Designing an antibody Fv against ethanolamine kinase

Target, ethanolamine kinase from Percomorphaceae: MLIDFEYSSYNYRGFDFGNHFCEWMYDYTYNQWPFYKATQKNYPTREQQLHFIRTYLAQQRGHSDMSKDQTQEEEAMIIEANRYALASHFLWGLWSIIQAKISKIEFGYMDYAQCRFDGYLKLKKAFS

Starting Fv, with heavy (H:) and light (L:) chains each numbered sequentially: VH: EVQLVESGGGLVQPGGSLRLSCAASGFILAMYYIHWVRQAPGKGLEWVASILYLKGETYYADSVKGRFTISADTSKNTAYLQMNSLRAEDTAVYYCAREDGLRPPYRLIAYWGQGTLVTVSS VL: DIQMTQSPSSLSASVGDRVTITCRASQSVGDNVAWYQQKPGKAPKLLIYSAYILQSGVPSRFSGSRSGTDFTLTISSLQPEDFATYYCQQSRTNPWTFGQGTKVEIK

This is the structural model for those sequences.
Amino acid sequence: MLIDFEYSSYNYRGFDFGNHFCEWMYDYTYNQWPFYKATQKNYPTREQQLHFIRTYLAQQRGHSDMSKDQTQEEEAMIIEANRYALASHFLWGLWSIIQAKISKIEFGYMDYAQCRFDGYLKLKKAFS
Amino acid sequence: EVQLVESGGGLVQPGGSLRLSCAASGFILAMYYIHWVRQAPGKGLEWVASILYLKGETYYADSVKGRFTISADTSKNTAYLQMNSLRAEDTAVYYCAREDGLRPPYRLIAYWGQGTLVTVSS
Amino acid sequence: DIQMTQSPSSLSASVGDRVTITCRASQSVGDNVAWYQQKPGKAPKLLIYSAYILQSGVPSRFSGSRSGTDFTLTISSLQPEDFATYYCQQSRTNPWTFGQGTKVEIK
Repeated sequence: MLIDFEYSSYNYRGFDFGNHFCEWMYDYTYNQWPFYKATQKNYPTREQQLHFIRTYLAQQRGHSDMSKDQTQEEEAMIIEANRYALASHFLWGLWSIIQAKISKIEFGYMDYAQCRFDGYLKLKKAFS
Repeated sequence: EVQLVESGGGLVQPGGSLRLSCAASGFILAMYYIHWVRQAPGKGLEWVASILYLKGETYYADSVKGRFTISADTSKNTAYLQMNSLRAEDTAVYYCAREDGLRPPYRLIAYWGQGTLVTVSS
Repeated sequence: DIQMTQSPSSLSASVGDRVTITCRASQSVGDNVAWYQQKPGKAPKLLIYSAYILQSGVPSRFSGSRSGTDFTLTISSLQPEDFATYYCQQSRTNPWTFGQGTKVEIK
């Protein structure tokens, strides 16, 4: 089964936020095998996610909108971003399995795939 | 489309100060690593500083640490390099650059501005 | 700091020639090496990242390879637009460092 990574790019806002939040956990400059280091507690807190989202909205609009509608929008965007963080874990886990077969790059692709799938399960459990 | 436009370069005396700007368009600057890379006349490239605004990360080359400060104004989608205590060896074209940021585990500088010249001379 | 040493410093070549530029890291950088092309008065342009991977929009005549701490940029058939200066860069360890450059000139 071939994963279409171009399809994942259609979802620009929700996936971009979710993927960004996941990336807070990973250091790809780690100089020992598997050449990444995961720190699960670095996933952004709700407060950090709100700051991220408010910065985005302010930049898109040139100012903060303090209406009830913006507060509801922020909450919806947090939910959306965290749902797409699940998609991010799954997508990059599958990508990493494929890379383990075809890539020449010195990187622990199977270890990373398991790490991303474990992140998926942990985040999904936190939803409920 | 991604664009980076540097400004604020010029002639400054040794010991002086200058602030460079990097205006970004086509993406949200706060979400990506932004780098300053310089090139002295006739010389190679030297990394200077980096910022990832929303993660609160800044990094500096030893040659500029304590003298230069990288920052961002998210309302203007602009990064800055405040350069203090300038020296003749700081003379260079200063490039603003963005990482691709979309593919773990790859860290690469995919987007570059056209640069702004800083000359430190009396 | 990791030193990236390029060889040669310059070379002269004709259109159609196969050109090889090498870069040696002073210590292990894994595959975290990029290659850039720079023309006079212009910003660097990314060609190759992760030692091997061709950047989108870059012609397939460019390729990268690695043997230990030795990295190679190859242009299989030099074109008129390829006369430029080429830089390698490691991104494994801060500070990120660049090679000193290789100028490719028309013979």

All structures and outcomes here come from computation, and none has been measured experimentally.

1. Problem: What happens when the starting Fv, our first parent, takes H:Leu52 to Ile, H:Arg103 to Phe and H:Pro104 to Arg? Solution: The design underperforms badly in silico and is dropped. In the parent, H:Pro104 in CDR-H3 nestles among the target's Tyr28, Trp92 and Tyr112, while the other changed residues only graze the target. Putting a long, charged side chain among these rings may be disruptive, but the design cannot be placed reliably enough to tell.

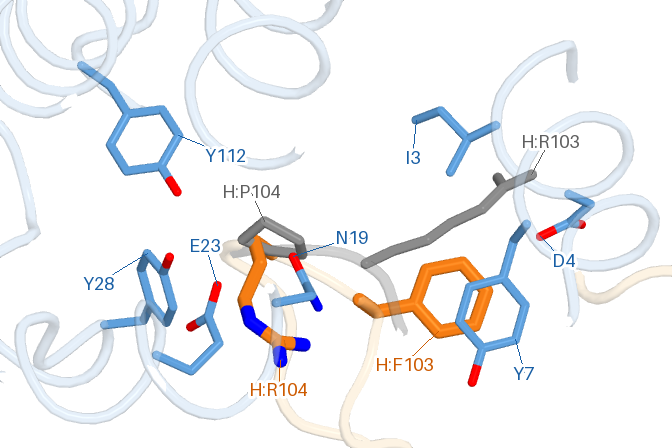
H:Pro104 to Arg and H:Arg103 to Phe, with old side chains gray, new ones orange, and target residues including Glu23, Tyr28 and Tyr112 blue. The close-ups each come from a single predicted structure, whose polar contacts are dashed; the text follows the consensus of the predictions, so the two can differ.

2. Problem: How does H:Pro104 to Arg fare alone? Solution: It is predicted to be strongly deleterious, so the parent stays. Again no dependable binding mode emerges. This change alone suffices to upset the starting complex, perhaps because proline both stiffens the loop and fits against the aromatic rings.

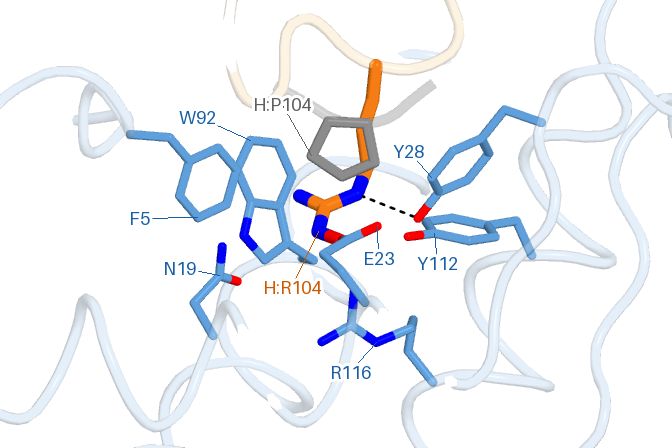
H:Pro104 to Arg near the target's Glu23, Tyr28, Trp92 and Tyr112.

3. Problem: What if H:Pro104 to Arg comes with H:Leu54 to Tyr and L:Gly30 to Ile? Solution: This design comes out ahead in the prediction and becomes the parent. In CDR-H2, H:Tyr54 keeps leucine's contact with target Phe52 and trades His51 for His20 and Trp24. In CDR-L1, L:Ile30 rests against target Phe35 and Glu106, where glycine offered almost nothing. The Fv shifts, and H:Arg104 forms a salt bridge with target Glu23. The two larger side chains plausibly support a placement that accommodates arginine, showing how much a change can depend on its background.

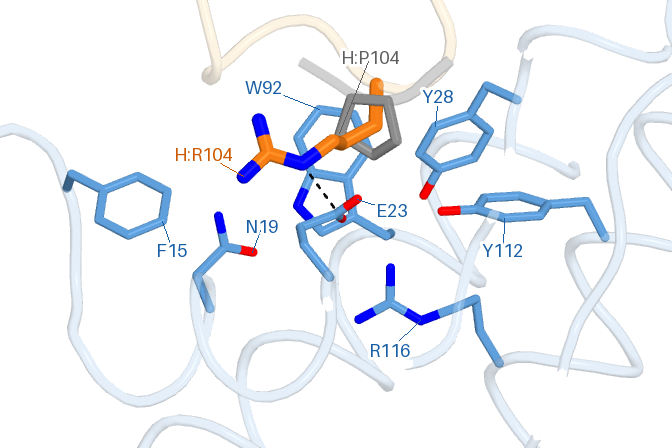
H:Pro104 to Arg with the target's Asn19, Glu23, Tyr28 and Trp92.

4. Problem: Does H:Gly26 to Glu, in CDR-H1, make a difference? Solution: It is predicted to be neutral and is not kept. Neither residue holds a lasting contact with the target, so the added charge has no evident partner. A hydrogen bond from H:Asn77 to target Gln59 disappears at little apparent cost.

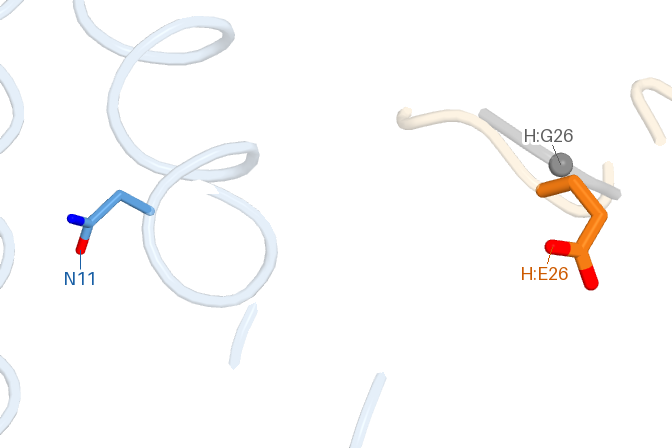
H:Gly26 to Glu and the target's Asn11.

5. Problem: What follows from H:Lys55 to Leu, H:Arg104 to His and L:Ser50 to Val? Solution: The design is expected to be a weaker binder, and the parent stands. H:Leu55 cannot donate lysine's hydrogen bond to the backbone of target Tyr26, and the shorter, mostly uncharged H:His104 gives up the salt bridge with target Glu23. L:Val50 meets target Ile105 as serine did. The lost polar links are a likely cause, although the Fv also moves.

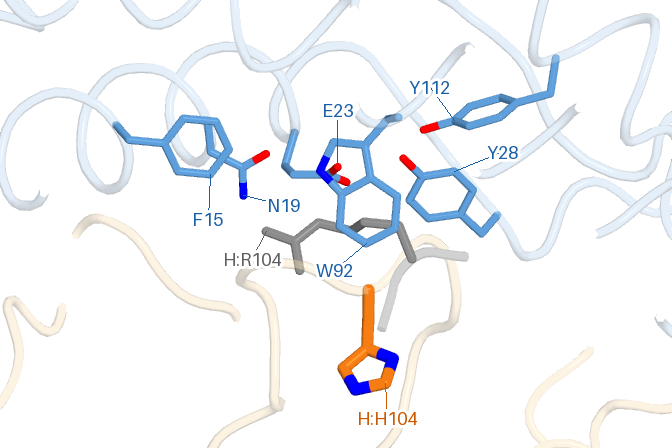
H:Arg104 to His beside the target's Glu23, Tyr28 and Trp92.

6. Problem: What does H:Pro105 to Met do in CDR-H3? Solution: It is predicted to stabilize the complex and is carried forward. Methionine retains proline's contacts with target Tyr28, Trp95 and Phe107 and extends to Trp92 and Tyr112. Its flexible, sulfur-containing side chain probably fills this aromatic pocket more completely. H:Leu102 also settles against target Trp92, and the gain comes even though H:Arg104 loses its salt bridge.

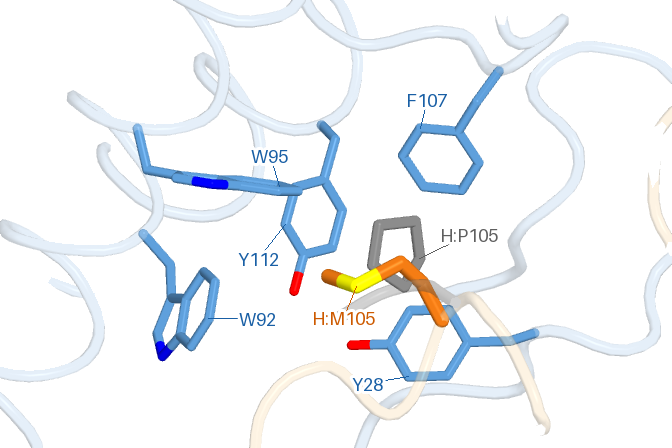
H:Pro105 to Met among the target's Tyr28, Trp92, Trp95, Phe107 and Tyr112.

7. Problem: How does the new parent respond to H:Gly26 to Phe, H:Met31 to Thr and L:Arg92 to Lys? Solution: The design comes out far behind in the prediction and is set aside. The shorter H:Thr31 in CDR-H1 keeps target His20 and Phe52 but no longer reaches Phe17. In CDR-L3, L:Lys92 hydrogen-bonds to target Asn31 in place of the Tyr30 backbone, while H:Phe26 finds no stable partner. Lost hydrophobic contact may matter, but the three effects cannot be separated.

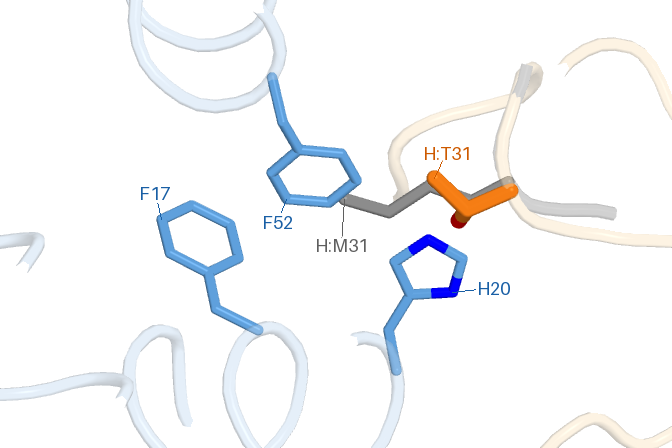
H:Met31 to Thr with the target's Phe17, His20 and Phe52.

8. Problem: What about H:Gly26 to Ser, H:Leu102 to Phe and L:Asp31 to Glu? Solution: This combination underperforms in silico and is not adopted. H:Phe102 reaches beyond target Trp92 to Leu2, Ile3, Phe5 and Phe15, and H:Ser26 makes no lasting contact. L:Glu31 keeps aspartate's hydrogen bond to the backbone of target Glu106 but now also lies against that negatively charged residue. Repulsion or crowding could be responsible; either way, added contact does not guarantee a gain.

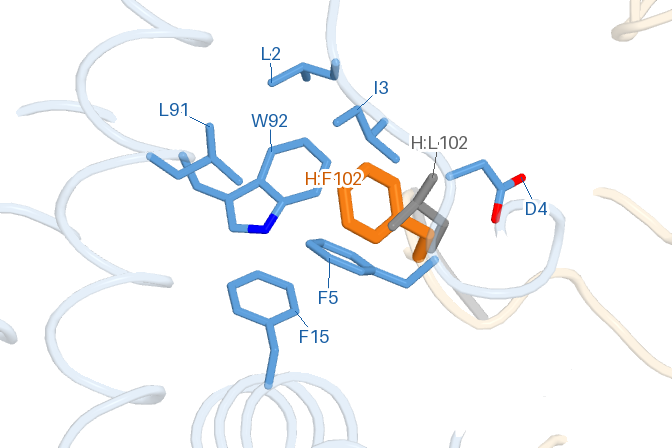
H:Leu102 to Phe near the target's Leu2, Ile3, Phe5, Phe15 and Trp92.

9. Problem: Where do H:Arg98 to Val, H:Gly101 to Asn, L:Asp31 to Lys and L:Ser50 to Leu lead? Solution: Together they are predicted to destabilize the complex severely, and none is kept. In the parent, both light-chain residues touch target Ile105, and L:Asp31 bonds to the backbone of target Glu106. The heavy-chain pair hardly engages the target but may shape CDR-H3. With no trustworthy placement for the design, the cause remains open.

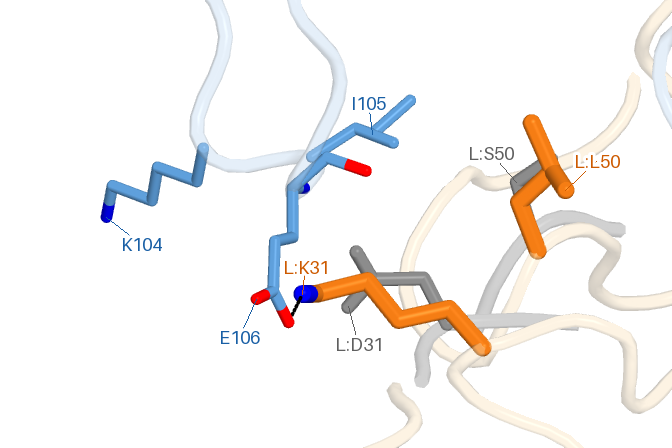
L:Asp31 to Lys and L:Ser50 to Leu by the target's Lys104, Ile105 and Glu106.

10. Problem: What is the effect of H:Met31 to Tyr, H:Arg103 to Phe and H:Arg104 to Val? Solution: The design comes out level in the prediction, so the parent remains. H:Phe103 adds target Trp95 to arginine's contact with Trp92, and H:Val104 still meets target Glu23 and Tyr28. Meanwhile H:Tyr31 loses target Phe17, and H:Met105 loses target Tyr112. The gains and losses may cancel.

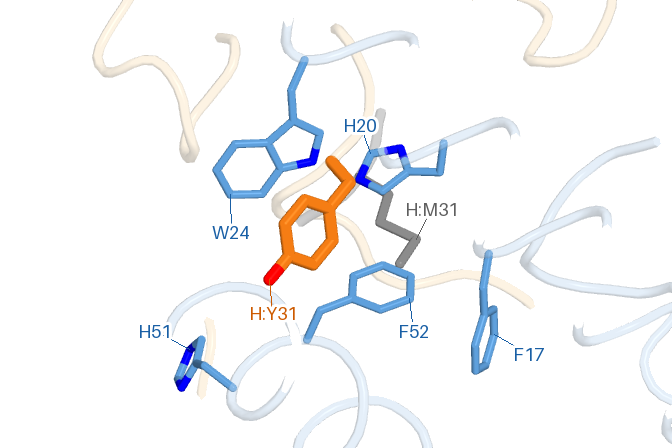
H:Met31 to Tyr alongside the target's Phe17, His20 and Phe52.

11. Problem: What if CDR-H3 takes H:Leu102 to Glu, H:Arg103 to Ala, H:Met105 to Ile and H:Tyr106 to Leu? Solution: A much weaker binder is expected, and the design is discarded. The first three changes each loosen or remove contact with target Trp92. H:Leu106, lacking tyrosine's ring and hydroxyl, loses target Trp95 and the hydrogen bond to Tyr109, and only brushes Ile105. The combined retreat from this aromatic surface probably explains the result.

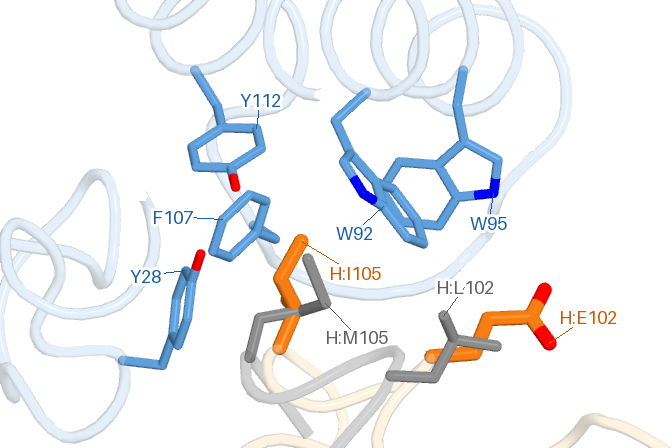
H:Met105 to Ile and H:Leu102 to Glu with the target's Tyr28, Trp92 and Trp95.

12. Problem: How do H:Tyr54 to Leu, H:Arg103 to Ile, H:Met105 to Ile and L:Ile30 to Gly compare with the parent? Solution: They are predicted to be deleterious and are left behind. H:Leu54 loses target His20 and Trp24, and L:Gly30 loses target Phe35. The branched H:Ile105 again misses target Trp92, although H:Ile103 touches that ring along with Trp95 and Tyr112. The Fv shifts, and hydrogen bonds from H:Lys55 and H:Tyr106 break. These losses seem to outweigh the new contacts.

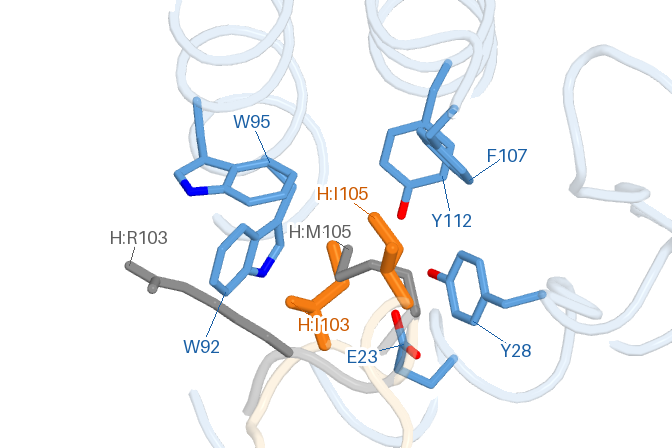
H:Met105 to Ile and H:Arg103 to Ile near the target's Trp92, Trp95 and Tyr112.

13. Problem: What comes of H:Ile28 to Leu, H:Glu57 to Lys and L:Pro95 to Ser? Solution: The design outperforms the parent in silico and replaces it. H:Leu28 in CDR-H1 keeps target Phe17 and Tyr56 and adds Thr55, perhaps because it branches farther from the backbone. New hydrogen bonds join the H:Met31 backbone to target His20, and L:Arg92 to the backbone of target Tyr28 and Thr29. The other two positions make no persistent target contact before or after, so any contribution from them is probably indirect.

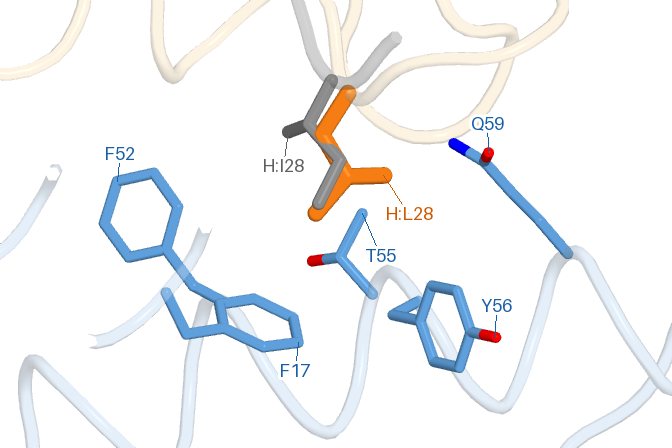
H:Ile28 to Leu with the target's Phe17, Thr55 and Tyr56.

14. Problem: What results from H:Arg104 to Tyr, H:Tyr106 to Thr, L:Asp31 to Asn and L:Ser50 to Ala? Solution: The design falls far behind in the prediction and is not retained. In the parent, H:Arg104 lies against target Glu23, and the other three gather around target Ile105. Threonine is probably too short to replace H:Tyr106 against target Trp95 and Tyr109, but the modelled complex is too uncertain to confirm this.

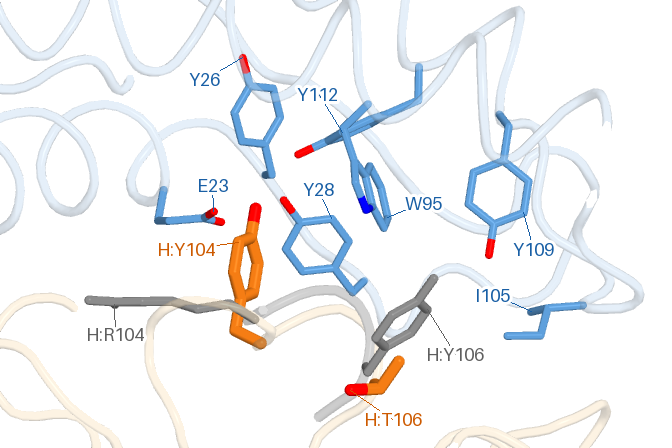
H:Arg104 to Tyr and H:Tyr106 to Thr, overlaid on the parent's pose, with the target's Glu23, Trp95, Ile105 and Tyr109.

15. Problem: How does a design with H:Leu52 to Ile, H:Leu102 to Glu, H:Arg103 to Phe and H:Leu108 to Pro perform? Solution: It is expected to be a stronger binder, and all four changes are kept. H:Phe103 lies against target Trp92 and Trp95, where arginine only skimmed Trp92. H:Glu102 largely lets go of target Trp92, and positions H:52 and H:108 remain without lasting contact. The H:Met31 hydrogen bond and the contact of H:Lys55 with target Trp24 are lost. Aromatic packing is a plausible source of the gain, but H:Phe103 also appears in designs 1 and 10, which bring none, so its companions or background probably matter.

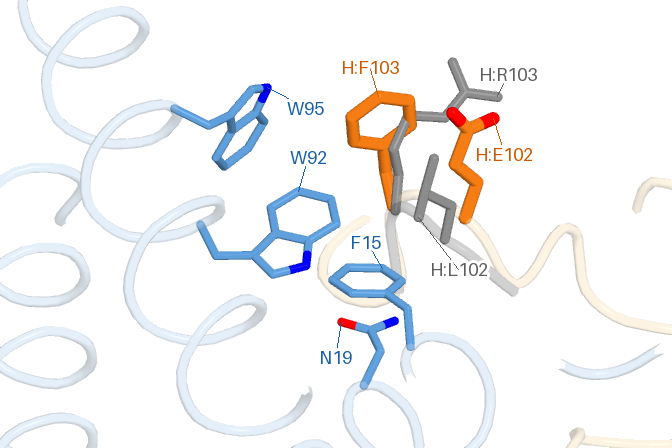
H:Leu102 to Glu and H:Arg103 to Phe beside the target's Trp92 and Trp95.

Design 15 is the best overall, with a confidently modelled interface, and comes out far ahead of the start in the prediction: VH: EVQLVESGGGLVQPGGSLRLSCAASGFLLAMYYIHWVRQAPGKGLEWVASIIYYKGKTYYADSVKGRFTISADTSKNTAYLQMNSLRAEDTAVYYCAREDGEFRMYRPIAYWGQGTLVTVSS VL: DIQMTQSPSSLSASVGDRVTITCRASQSVIDNVAWYQQKPGKAPKLLIYSAYILQSGVPSRFSGSRSGTDFTLTISSLQPEDFATYYCQQSRTNSWTFGQGTKVEIK

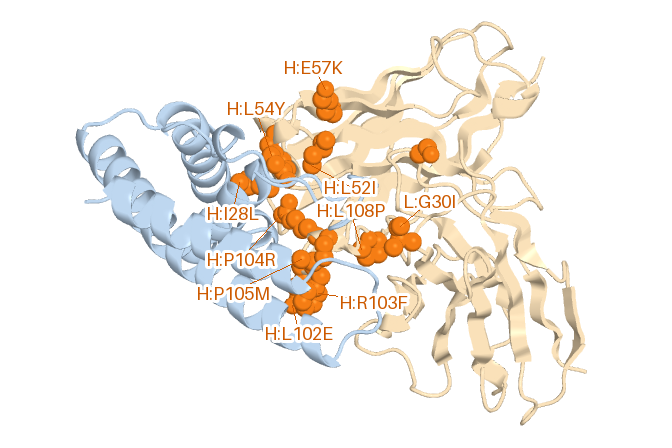
The whole final complex, with the target pale blue, the Fv pale orange and side chains that differ from the start as orange spheres.

For this target, the predictions favor a CDR-H3 that covers the aromatic surface around Trp92 and Trp95. Flexible, hydrophobic H:Met105 has the clearest support, as the only improving change tested alone. Beside it, H:Phe103 supplies a ring, and H:Tyr106 supplies both a ring and a hydrogen bond to target Tyr109. On the target patch around Phe17, His20, Trp24, Phe52 and Tyr56, they favor sizeable hydrophobic or aromatic residues: H:Leu28, H:Met31 and H:Tyr54. L:Ile30 covers target Phe35, while the long donors H:Lys55 and L:Arg92 reach the backbone of the target loop from Tyr26 to Tyr30.

The predictions disfavor arginine at H:104 without supporting changes elsewhere. With less certainty, because these changes come in groups, they also disfavor isoleucine at H:105, threonine at H:31, smaller nonaromatic residues at H:106, and giving up the hydrogen bonds to the target's backbone.